# Reading a minibinder's interface with an ANTAR response regulator

The target is an ANTAR domain-containing response regulator from the bacterial family Pirellulaceae, or possibly one domain of it. Its site combines hydrophobic helix surfaces, exposed strand backbone and several charged side chains.

Target sequence: MQEQRHRVYLAHGESASRRIIQATLEKLTHRVELSTDHPATLIRRCQENPPDIAIVGTEFAGTDVFAVSNELSRMGVCPVLMVIRPEDVHRMGRLMVHDLTGVIVSPASDRDFRPAIFLAERRFQQARQLRKRCEEINREISGLADQRSEDES

Starting minibinder, 64 residues: MIKEVIGLGHELAARTIEKNGKFTEEALDDLIAEVVKKVLPNASEEYKKIIRKLLRLYFSPLIN

Here is the predicted structure of the unmutated complex.
């Protein structure tokens, strides 16, 4: 697996966990350009200047990792990776069925992050490629419908 | 246990894609079998069935 340095935005509600994750990412040579306990800050910054990947933890006041991840995935501006606790897994299993976001279960080490980041990027790129193909096909179909309508009138 | 399930799954999927350039239905079947064999040898069949479903849903979007 080839190493690639990523610009990372990190959000986690609990400060000790956030610091450990940041240290782990920096050990992997990634650049943590945002480290916050405010998910609104993460979402705004991703919209304004998308990172290579957004990493979202838990323990936010007033919201949870699933809501934050869903919003980021809907925006579609960068890969998203959730870091959740073991007790969160049973709850998210039913919610994750339709979510293409990557997941790491804490406690997480560099061994966990390296392949998960690679796969999150691939998920994101494949989703973008599929969307582009769908948009191209829709334009072609619309062109055929317009041509047929003109011929029949 | 679940941490190791997801962790090994990530490692296997990433390795397969790096080696072969793609991730196939067969690779997913192989991934699921290896994770269950290595991480869950002593788990109940009911739990294994649930984990196989989770792995299939989670990794199937990588298939190309």
């Amino acid at each position: 697996m080839q190493e690639q340095r990523h610009r990372v935005y990190l959000a986690h509600g609990e400060s000790a966990s956030r610091r450990i994750i940041q240290a782990t990412l920096e050990k992997l040579t990634h650049r943590v350009e945002l480290s916050t306990d405010h998910p609104a800050t993460l979402i705004r910054r991703c919209q304004e200047n998308p990172p290579d990947i957004a990493i979202v933890g838990t323990e936010f006041a007033g919201t949870d990792v699933f809501a934050v991840s869903n919003e980021l995935s809907r925006m579609g501006v960068c890969p998203v990776l959730m870091v959740i606790r073991p007790e969160d897994v049973h709850r998210m299993g039913r919610l994750m069925v339709h979510d293409l976001t990557g997941v790491i279960v804490s406690p997480a080490s560099d061994r966990d992050f390296r392949p998960a980041i690679f796969l999150a990027e691939r998920r994101f790129q494949q989703a973008r490629q599929l969307r582009k193909r769908c948009e191209e096909i829709n334009r072609e179909i619309s062109g055929l419908a317009d041509q047929r309508s003109e011929d029949e009138s | 246990m679940i941490k190791e399930v997801i962790g090994l799954g990530h490692e296997l999927a990433a390795r397969t894609i790096e080696k072969n350039g793609k991730f196939t239905e067969e690779a997913l079947d192989d991934l699921i079998a290896e994770v269950v064999k290595k991480v869950l040898p002593n788990a109940s069949e009911e739990y294994k069935k649930i984990i196989r479903k989770l792995l299939r849903l989670y990794f199937s979007p990588l298939i190309n």

The binder meets this site with helices 1 and 3. Each candidate mutates the running best, initially the starting design, and is compared with it. Every structure and binding effect here is a computer prediction, with nothing measured.

## Helix 1 and the loop after it

Q: Binder Ala14 rests against the target's Pro115, Phe118 and Leu119. Is binding gained or reduced with A14I?

A: Reduced, the prediction says. Ile14 keeps those partners and reaches target Met1, while binder Glu18 stops packing there. Isoleucine branches close to the backbone, which may be awkward in a snug helical position.

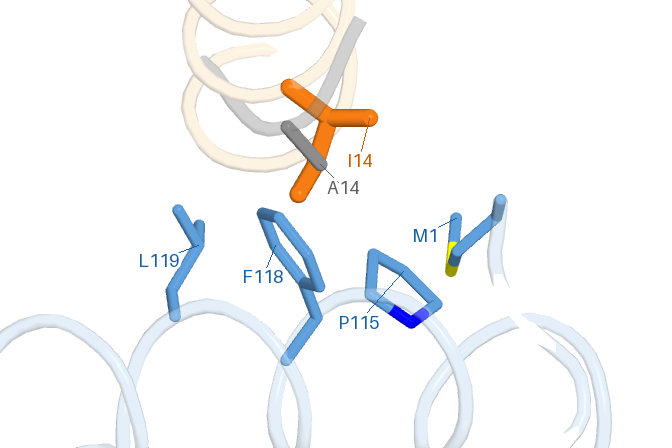
A14I beside target Met1, Pro115, Phe118 and Leu119, with the old side chain gray, the new one orange and target residues blue. Throughout, dashed lines are the polar contacts of just the one model drawn; the text goes by what most predictions agree on, which may be fewer bonds.

Q: Binder Lys22, in a loop, has no steady target contact. Which binds more tightly, the K22E variant or the running best?

A: Neither; they are predicted to be about equivalent, so Lys22 stays. Glu22 only grazes target Arg122, probably too loosely for the opposite charges to matter.

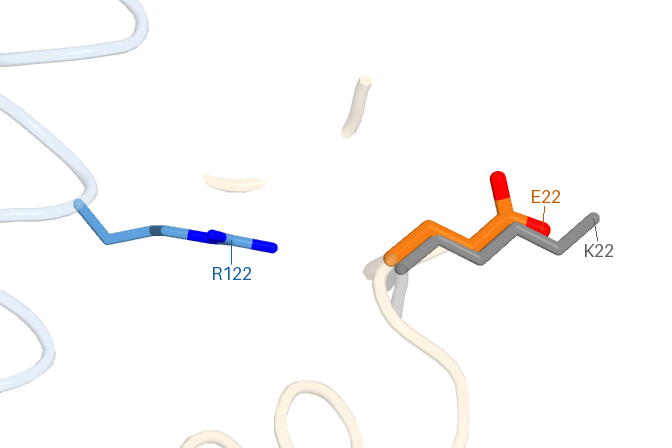
K22E near target Arg122.

## Helix 3 and its partners on helix 1

Q: Binder Leu62, on helix 3, packs against target Leu119, and its backbone hydrogen-bonds to target Gln126. Is L62T likely to hurt the interaction?

A: Yes, the prediction is far worse, with no reliable binding arrangement. Threonine is shorter, more polar and less suited to a helix, so it probably cannot replace leucine's hydrophobic packing.

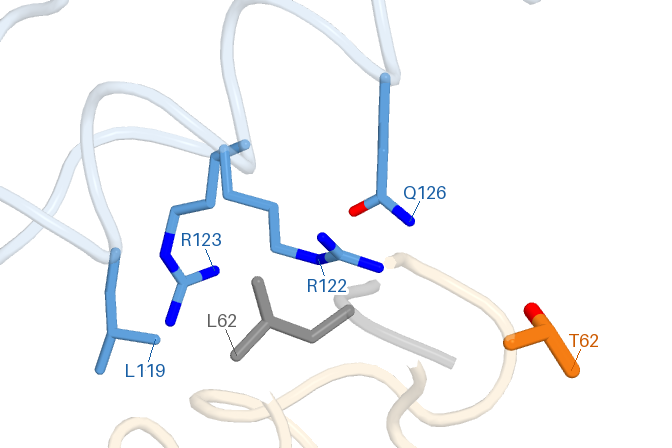
L62T laid onto the earlier design's pose, with target Leu119, Arg122, Arg123 and Gln126.

Q: Binder His10 sits against target Pro115, Ala116 and Leu119, while binder Leu57 has no steady partner. After H10M and L57Q, is binding more or less avid?

A: Less avid, as modelled. Met10 trades target Pro115 for Gly102, and Gln57 hydrogen-bonds to the backbone of target Gly93. Binder Tyr58 loses its own contact with Gly102, so methionine may be intruding, though either mutation could be responsible.

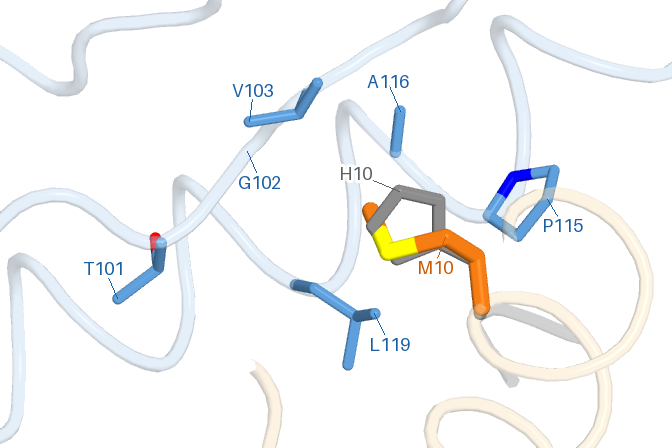
H10M among target Gly102, Pro115, Ala116 and Leu119.

Q: Binder Lys3 lies along target Val105, Ser106 and Pro107, hydrogen-bonds to the Pro107 backbone and forms a salt bridge with Asp112. What does K3P do to the complex when paired with L62F, which replaces the leucine on target Leu119?

A: The pair is predicted to weaken it. Pro3 keeps the packing but loses both polar links, while Phe62 touches target Leu119 and Arg123 without the bond to Gln126. Either loss could account for the decline.

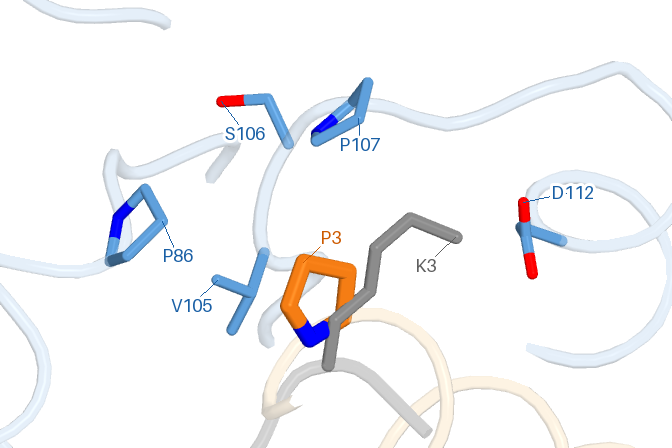
K3P beside target Val105, Ser106, Pro107 and Asp112.

Q: The same binder residues, Lys3 by target Asp112 and Leu62 on target Leu119, now change differently. Is binding gained or reduced with K3R and L62A?

A: Greatly reduced in the prediction, which finds no dependable pose. Arginine preserves the charge, whereas alanine removes most of a hydrophobic side chain. That makes L62A the likelier culprit, without isolating it.

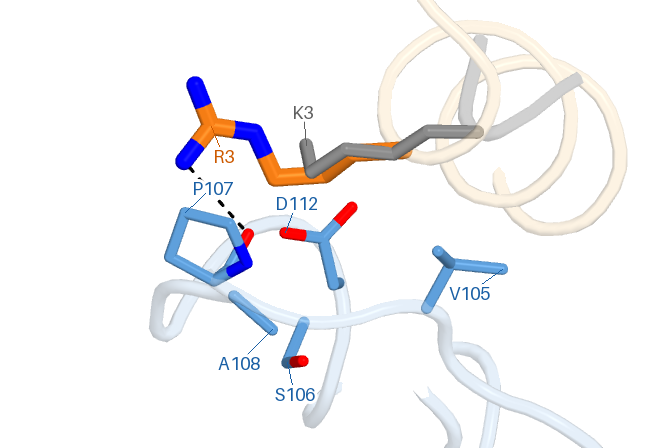
K3R near target Val105, Ser106, Pro107 and Asp112.

## Helix 2 and the tail

Q: Binder Glu26, on helix 2, makes no steady target contact, and Ile63, in the tail, only brushes target Gln126. Which binds more tightly, the running best or a variant with E26K and I63L?

A: The variant, by prediction, and it becomes the running best. Lys26 still has no partner and Leu63 remains marginal, but the backbone of binder Pro61 gains a hydrogen bond to target Gln126. The end of helix 3 may sit better, though neither mutation can be credited alone.

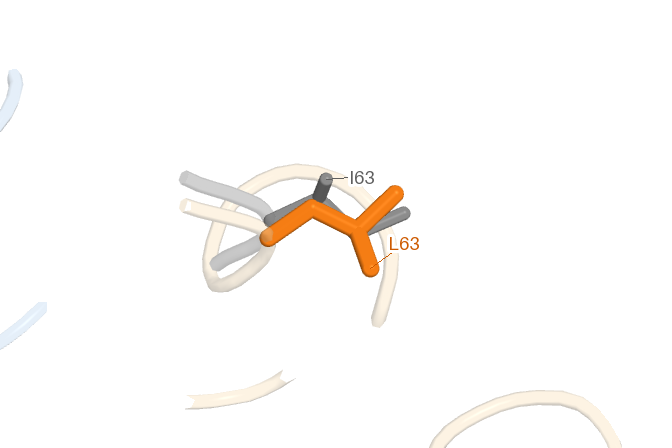
I63L, with no target residue close enough to be drawn.

## Helix 1 along the target's helix

Q: Binder Ala14 now touches target Met1, Pro115, Phe118 and Leu119. Binder Glu18 contacts Met1 and Phe118, with a hydrogen bond to the Met1 backbone. Are A14Y and E18Q likely to hurt?

A: No, predicted binding stays about the same, and neither is kept. Tyr14 hydrogen-bonds to target Glu3 but leaves Leu119, both positions lose Met1, and the salt bridge from binder Glu11 to target Arg111 disappears. Gains and losses may cancel.

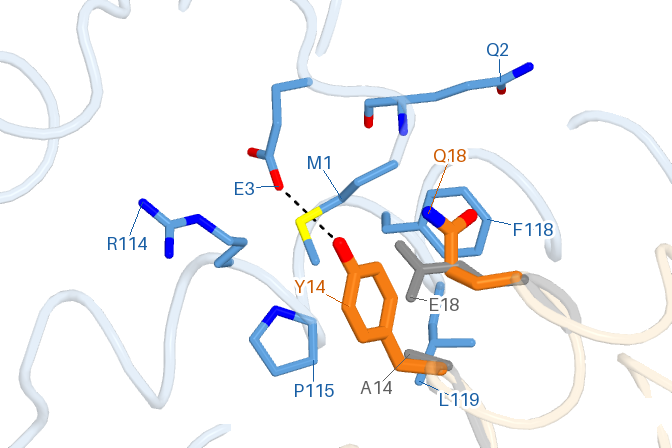
A14Y and E18Q with target Met1, Glu3, Pro115, Phe118 and Leu119.

Q: Binder Ala14 lies against the target patch around Phe118, and loop residue Gly21 skims target Arg122. After A14T and G21W, is binding more or less avid?

A: Much less avid, it seems, as the model cannot place the binder with confidence. Threonine branches like the isoleucine tried earlier, and tryptophan adds bulk where the loop may need glycine's flexibility. Either could be disruptive.

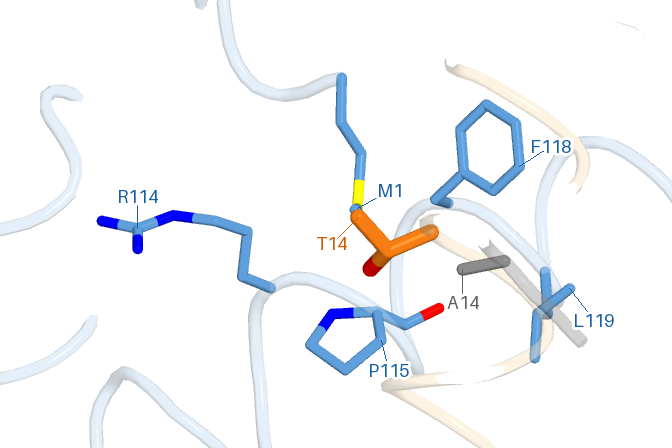
A14T laid onto the earlier design's pose, with target Met1, Pro115, Phe118 and Leu119.

## Along the target's strand

Q: Binder Tyr58 packs against target Met96, Gly102, Val103 and Arg123, and hydrogen-bonds to the Val103 backbone and, through its own backbone, to Arg123. Binder Lys3 runs along target Val105 to Pro107. What do K3E and Y58F do to the complex?

A: They weaken it sharply in the prediction, leaving no credible pose. Phenylalanine lacks the hydroxyl that bonds to target Val103, and glutamate brings negative charge near target Asp112. Both are plausible causes.

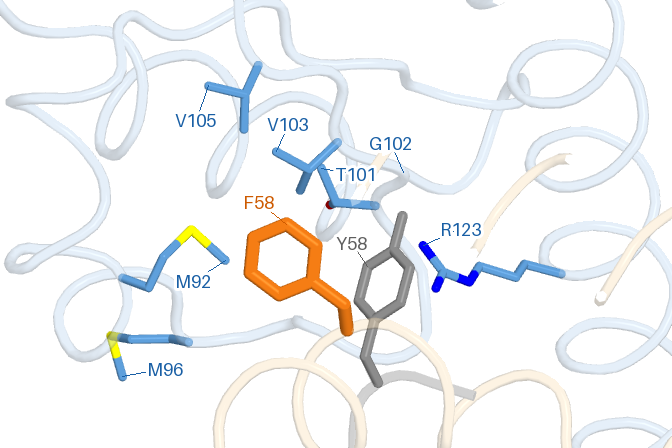
Y58F among target Met96, Gly102, Val103 and Arg123.

Q: Binder Lys3 hydrogen-bonds to the backbone of target Pro107, and binder Ala13 touches target Leu119. Is binding gained or reduced with K3Y and A13M?

A: Predicted binding drops steeply, and the binder's placement becomes uncertain. Both mutations add bulk to the contact face of helix 1, and tyrosine also removes a positive charge. Crowding is a reasonable guess.

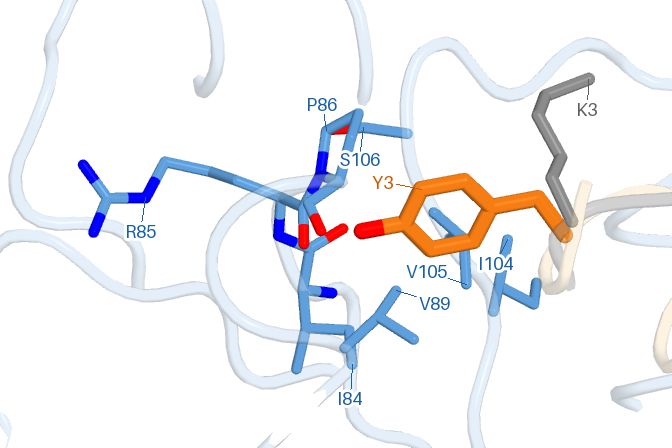
K3Y laid onto the earlier design's pose, with target Pro86, Val89, Val105 and Ser106.

## The length of helix 3

Q: Binder Lys49 has no steady partner, while binder Leu57 now packs against target Met96. Which binds more tightly, the running best or a variant with K49E and L57G?

A: The variant is predicted to, and both mutations carry forward. Glu49 makes no steady contact and Gly57 hardly reaches target Met96. Binder His10 gains a hydrogen bond to the target's Val103 backbone, while binder Pro61 loses its bond to Gln126. Removing leucine may let the binder settle differently, but the charge reversal could also contribute.

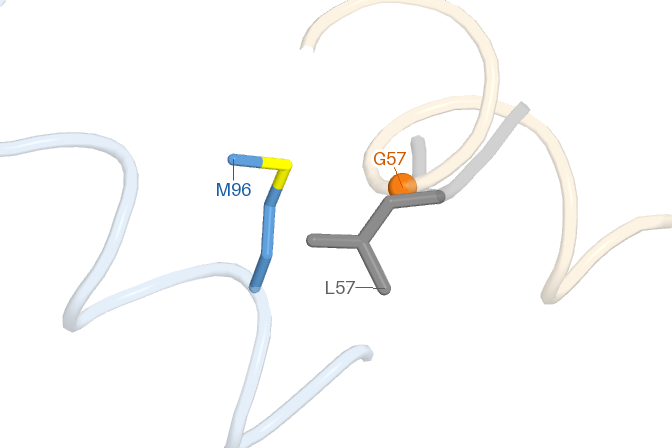
L57G beside target Met96.

Q: Binder Leu62 now nestles among target Leu119, Arg122 and Arg123, still bonded to Gln126. Binder Asn64 lightly touches Arg122 and Gln126. Are L62H and N64Q likely to hurt?

A: Yes, badly, according to the prediction. His62 keeps target Leu119 and Arg123 but loses Arg122 and the Gln126 bond, and Gln64 stays peripheral. Binder Ala14 also loses target Leu119. A polar ring probably fits this spot poorly, consistent with the other replacements of Leu62.

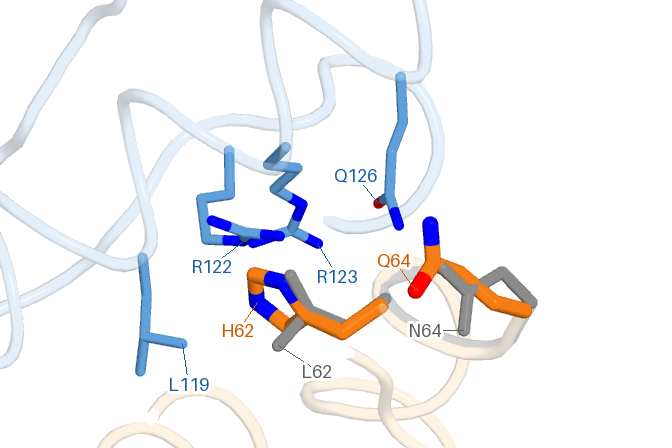
L62H and N64Q with target Leu119, Arg122, Arg123 and Gln126.

## The rim and center of the site

Q: Binder Glu18 leans on target Met1 and Phe118. After E18Q alone, is binding more or less avid?

A: Apparently neither; modelled binding is about unchanged, and Glu18 stays. Gln18 keeps target Phe118 and lets go of Met1, suggesting that neither the charge nor that contact matters much. It also suggests that A14Y was roughly neutral in the earlier pair.

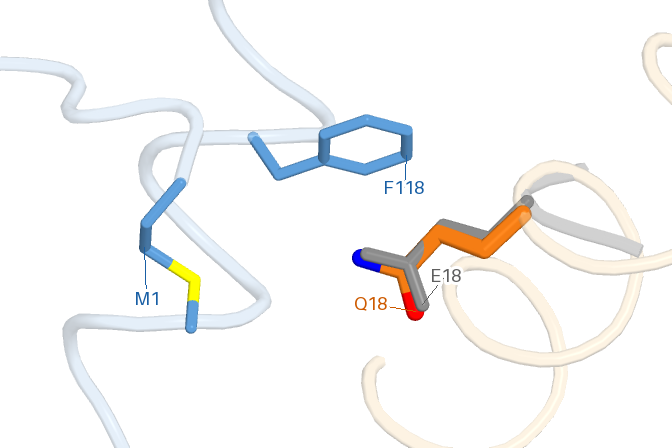
E18Q beside target Met1 and Phe118.

Q: Binder Ile6 touches target Met92. Binder Tyr58 packs against target Met92, Met96, Gly102 and Val103 and hydrogen-bonds to Val103 and Arg123. What do I6F and Y58T do to the complex?

A: They weaken it, as computed. Phe6 spreads across target Val89, Met92 and Val105, but Thr58 only grazes Met92 and makes neither hydrogen bond. Binder Lys3 also loses its bond to target Pro107. The added packing apparently cannot cover these losses.

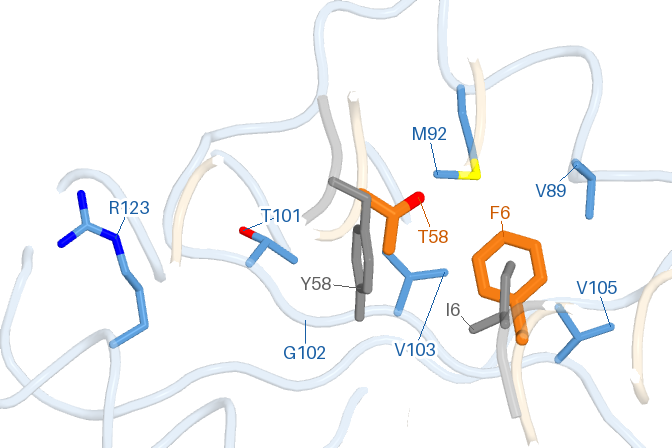
Y58T and I6F with target Val89, Met92, Val103, Val105 and Arg123.

Q: Binder Tyr58 spans the site from target Met92 to Arg123. Is binding gained or reduced with Y58T alone?

A: Greatly reduced, by prediction. Thr58 makes only glancing contact with target Met92, Val103 and Arg123, probably being too short to fill the space or bond to the strand. The milder decline alongside I6F suggests that phenylalanine partly compensates.

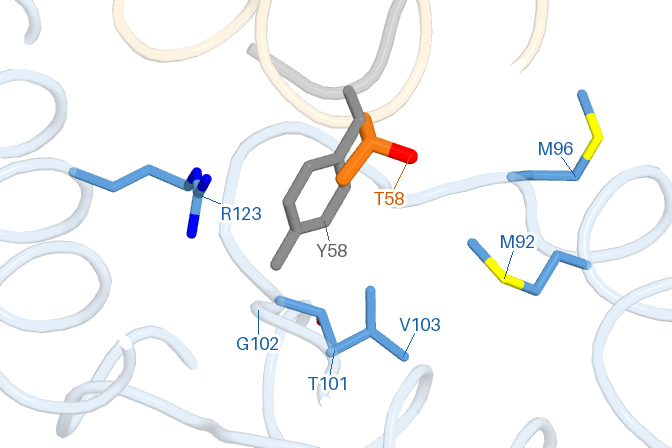
Y58T among target Met92, Met96, Gly102, Val103 and Arg123.

Q: Binder His10 hydrogen-bonds to the target's Val103 backbone and packs against Pro115, Ala116 and Leu119. Which binds more tightly, the H10N variant or the running best?

A: The H10N variant is favored in the prediction and becomes the running best. Asn10 keeps the hydrogen bond and gives up only target Ala116, while binder Ile2 gains target Pro86 and binder Ile6 gains target Val105. A smaller polar side chain may let helix 1 seat more closely.

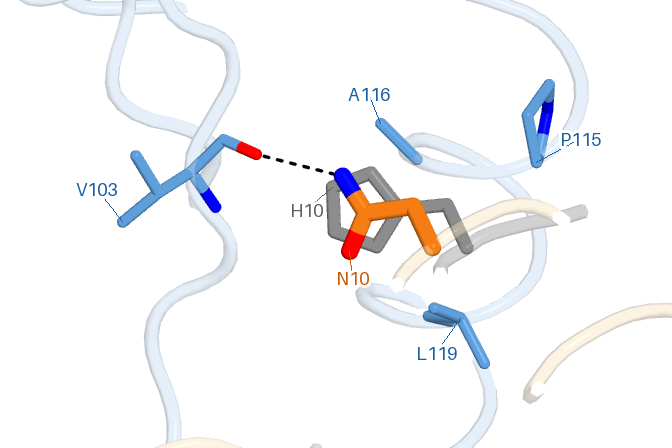
H10N with target Val103, Pro115, Ala116 and Leu119.

Q: Binder Asn10 bonds to target Val103 and, like binder Ala13, touches target Leu119. Are N10M and A13I likely to hurt?

A: Yes, the predicted loss is large, and no convincing pose emerges. Methionine cannot donate asparagine's hydrogen bond, and isoleucine may crowd target Leu119. Their separate effects are unknown.

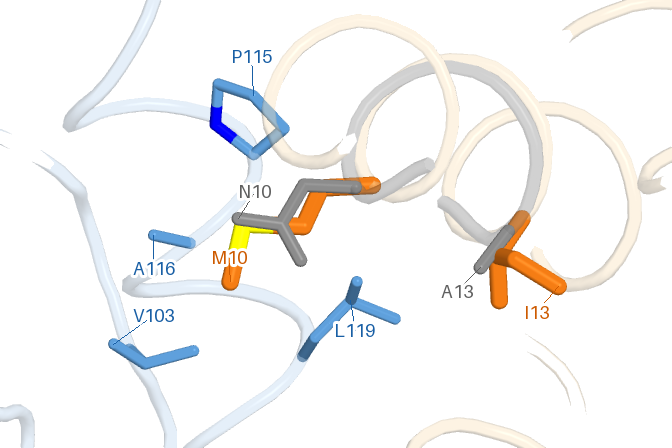
N10M and A13I near target Val103, Pro115, Ala116 and Leu119.

## The whole interface

The overall best carries H10N, E26K, K49E, L57G and I63L. It is predicted to bind far better than the starting design, with a confidently modelled interface.

Final sequence: MIKEVIGLGNELAARTIEKNGKFTEKALDDLIAEVVKKVLPNASEEYKEIIRKLLRGYFSPLLN

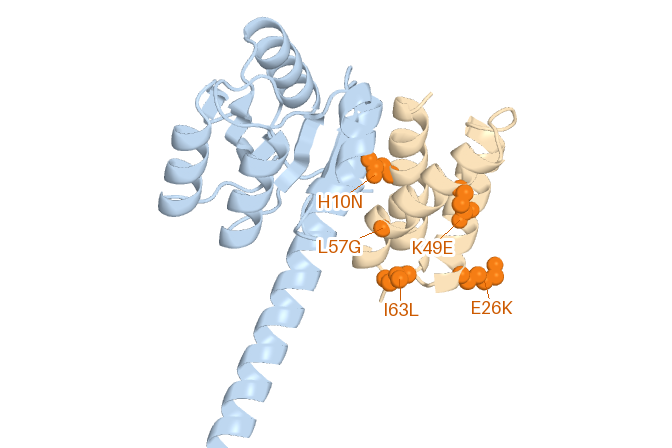
The final complex, with the target pale blue, the binder pale orange and side chains that differ from the start as orange spheres.

The predictions favor two hydrophobic anchors on binder helix 3. Tyr58 supplies a ring against target Met92 and Met96 and a hydroxyl for the Val103 backbone. Leu62 fits among target Leu119, Arg122 and Arg123. Threonine at either position is very costly, and every candidate replacing either residue fares worse.

On binder helix 1, they favor a compact hydrogen-bond donor at position 10, with asparagine ahead of histidine, and hydrophobic residues at 2 and 6 against target Pro86, Val89, Met92 and Val105. Lysine at 3, near target Asp112, and alanine at 13, on target Leu119, look worth keeping, though both were changed only in pairs. Binder position 14 suits alanine and appears to tolerate tyrosine, while positions 18 and 22 show some freedom in charge.

The predictions argue against shrinking the anchors, putting methionine at binder position 10, or placing side chains that branch near the backbone at 13 and 14. This target appears to favor a close fit, with hydrogen bonds to its exposed strand, over added bulk.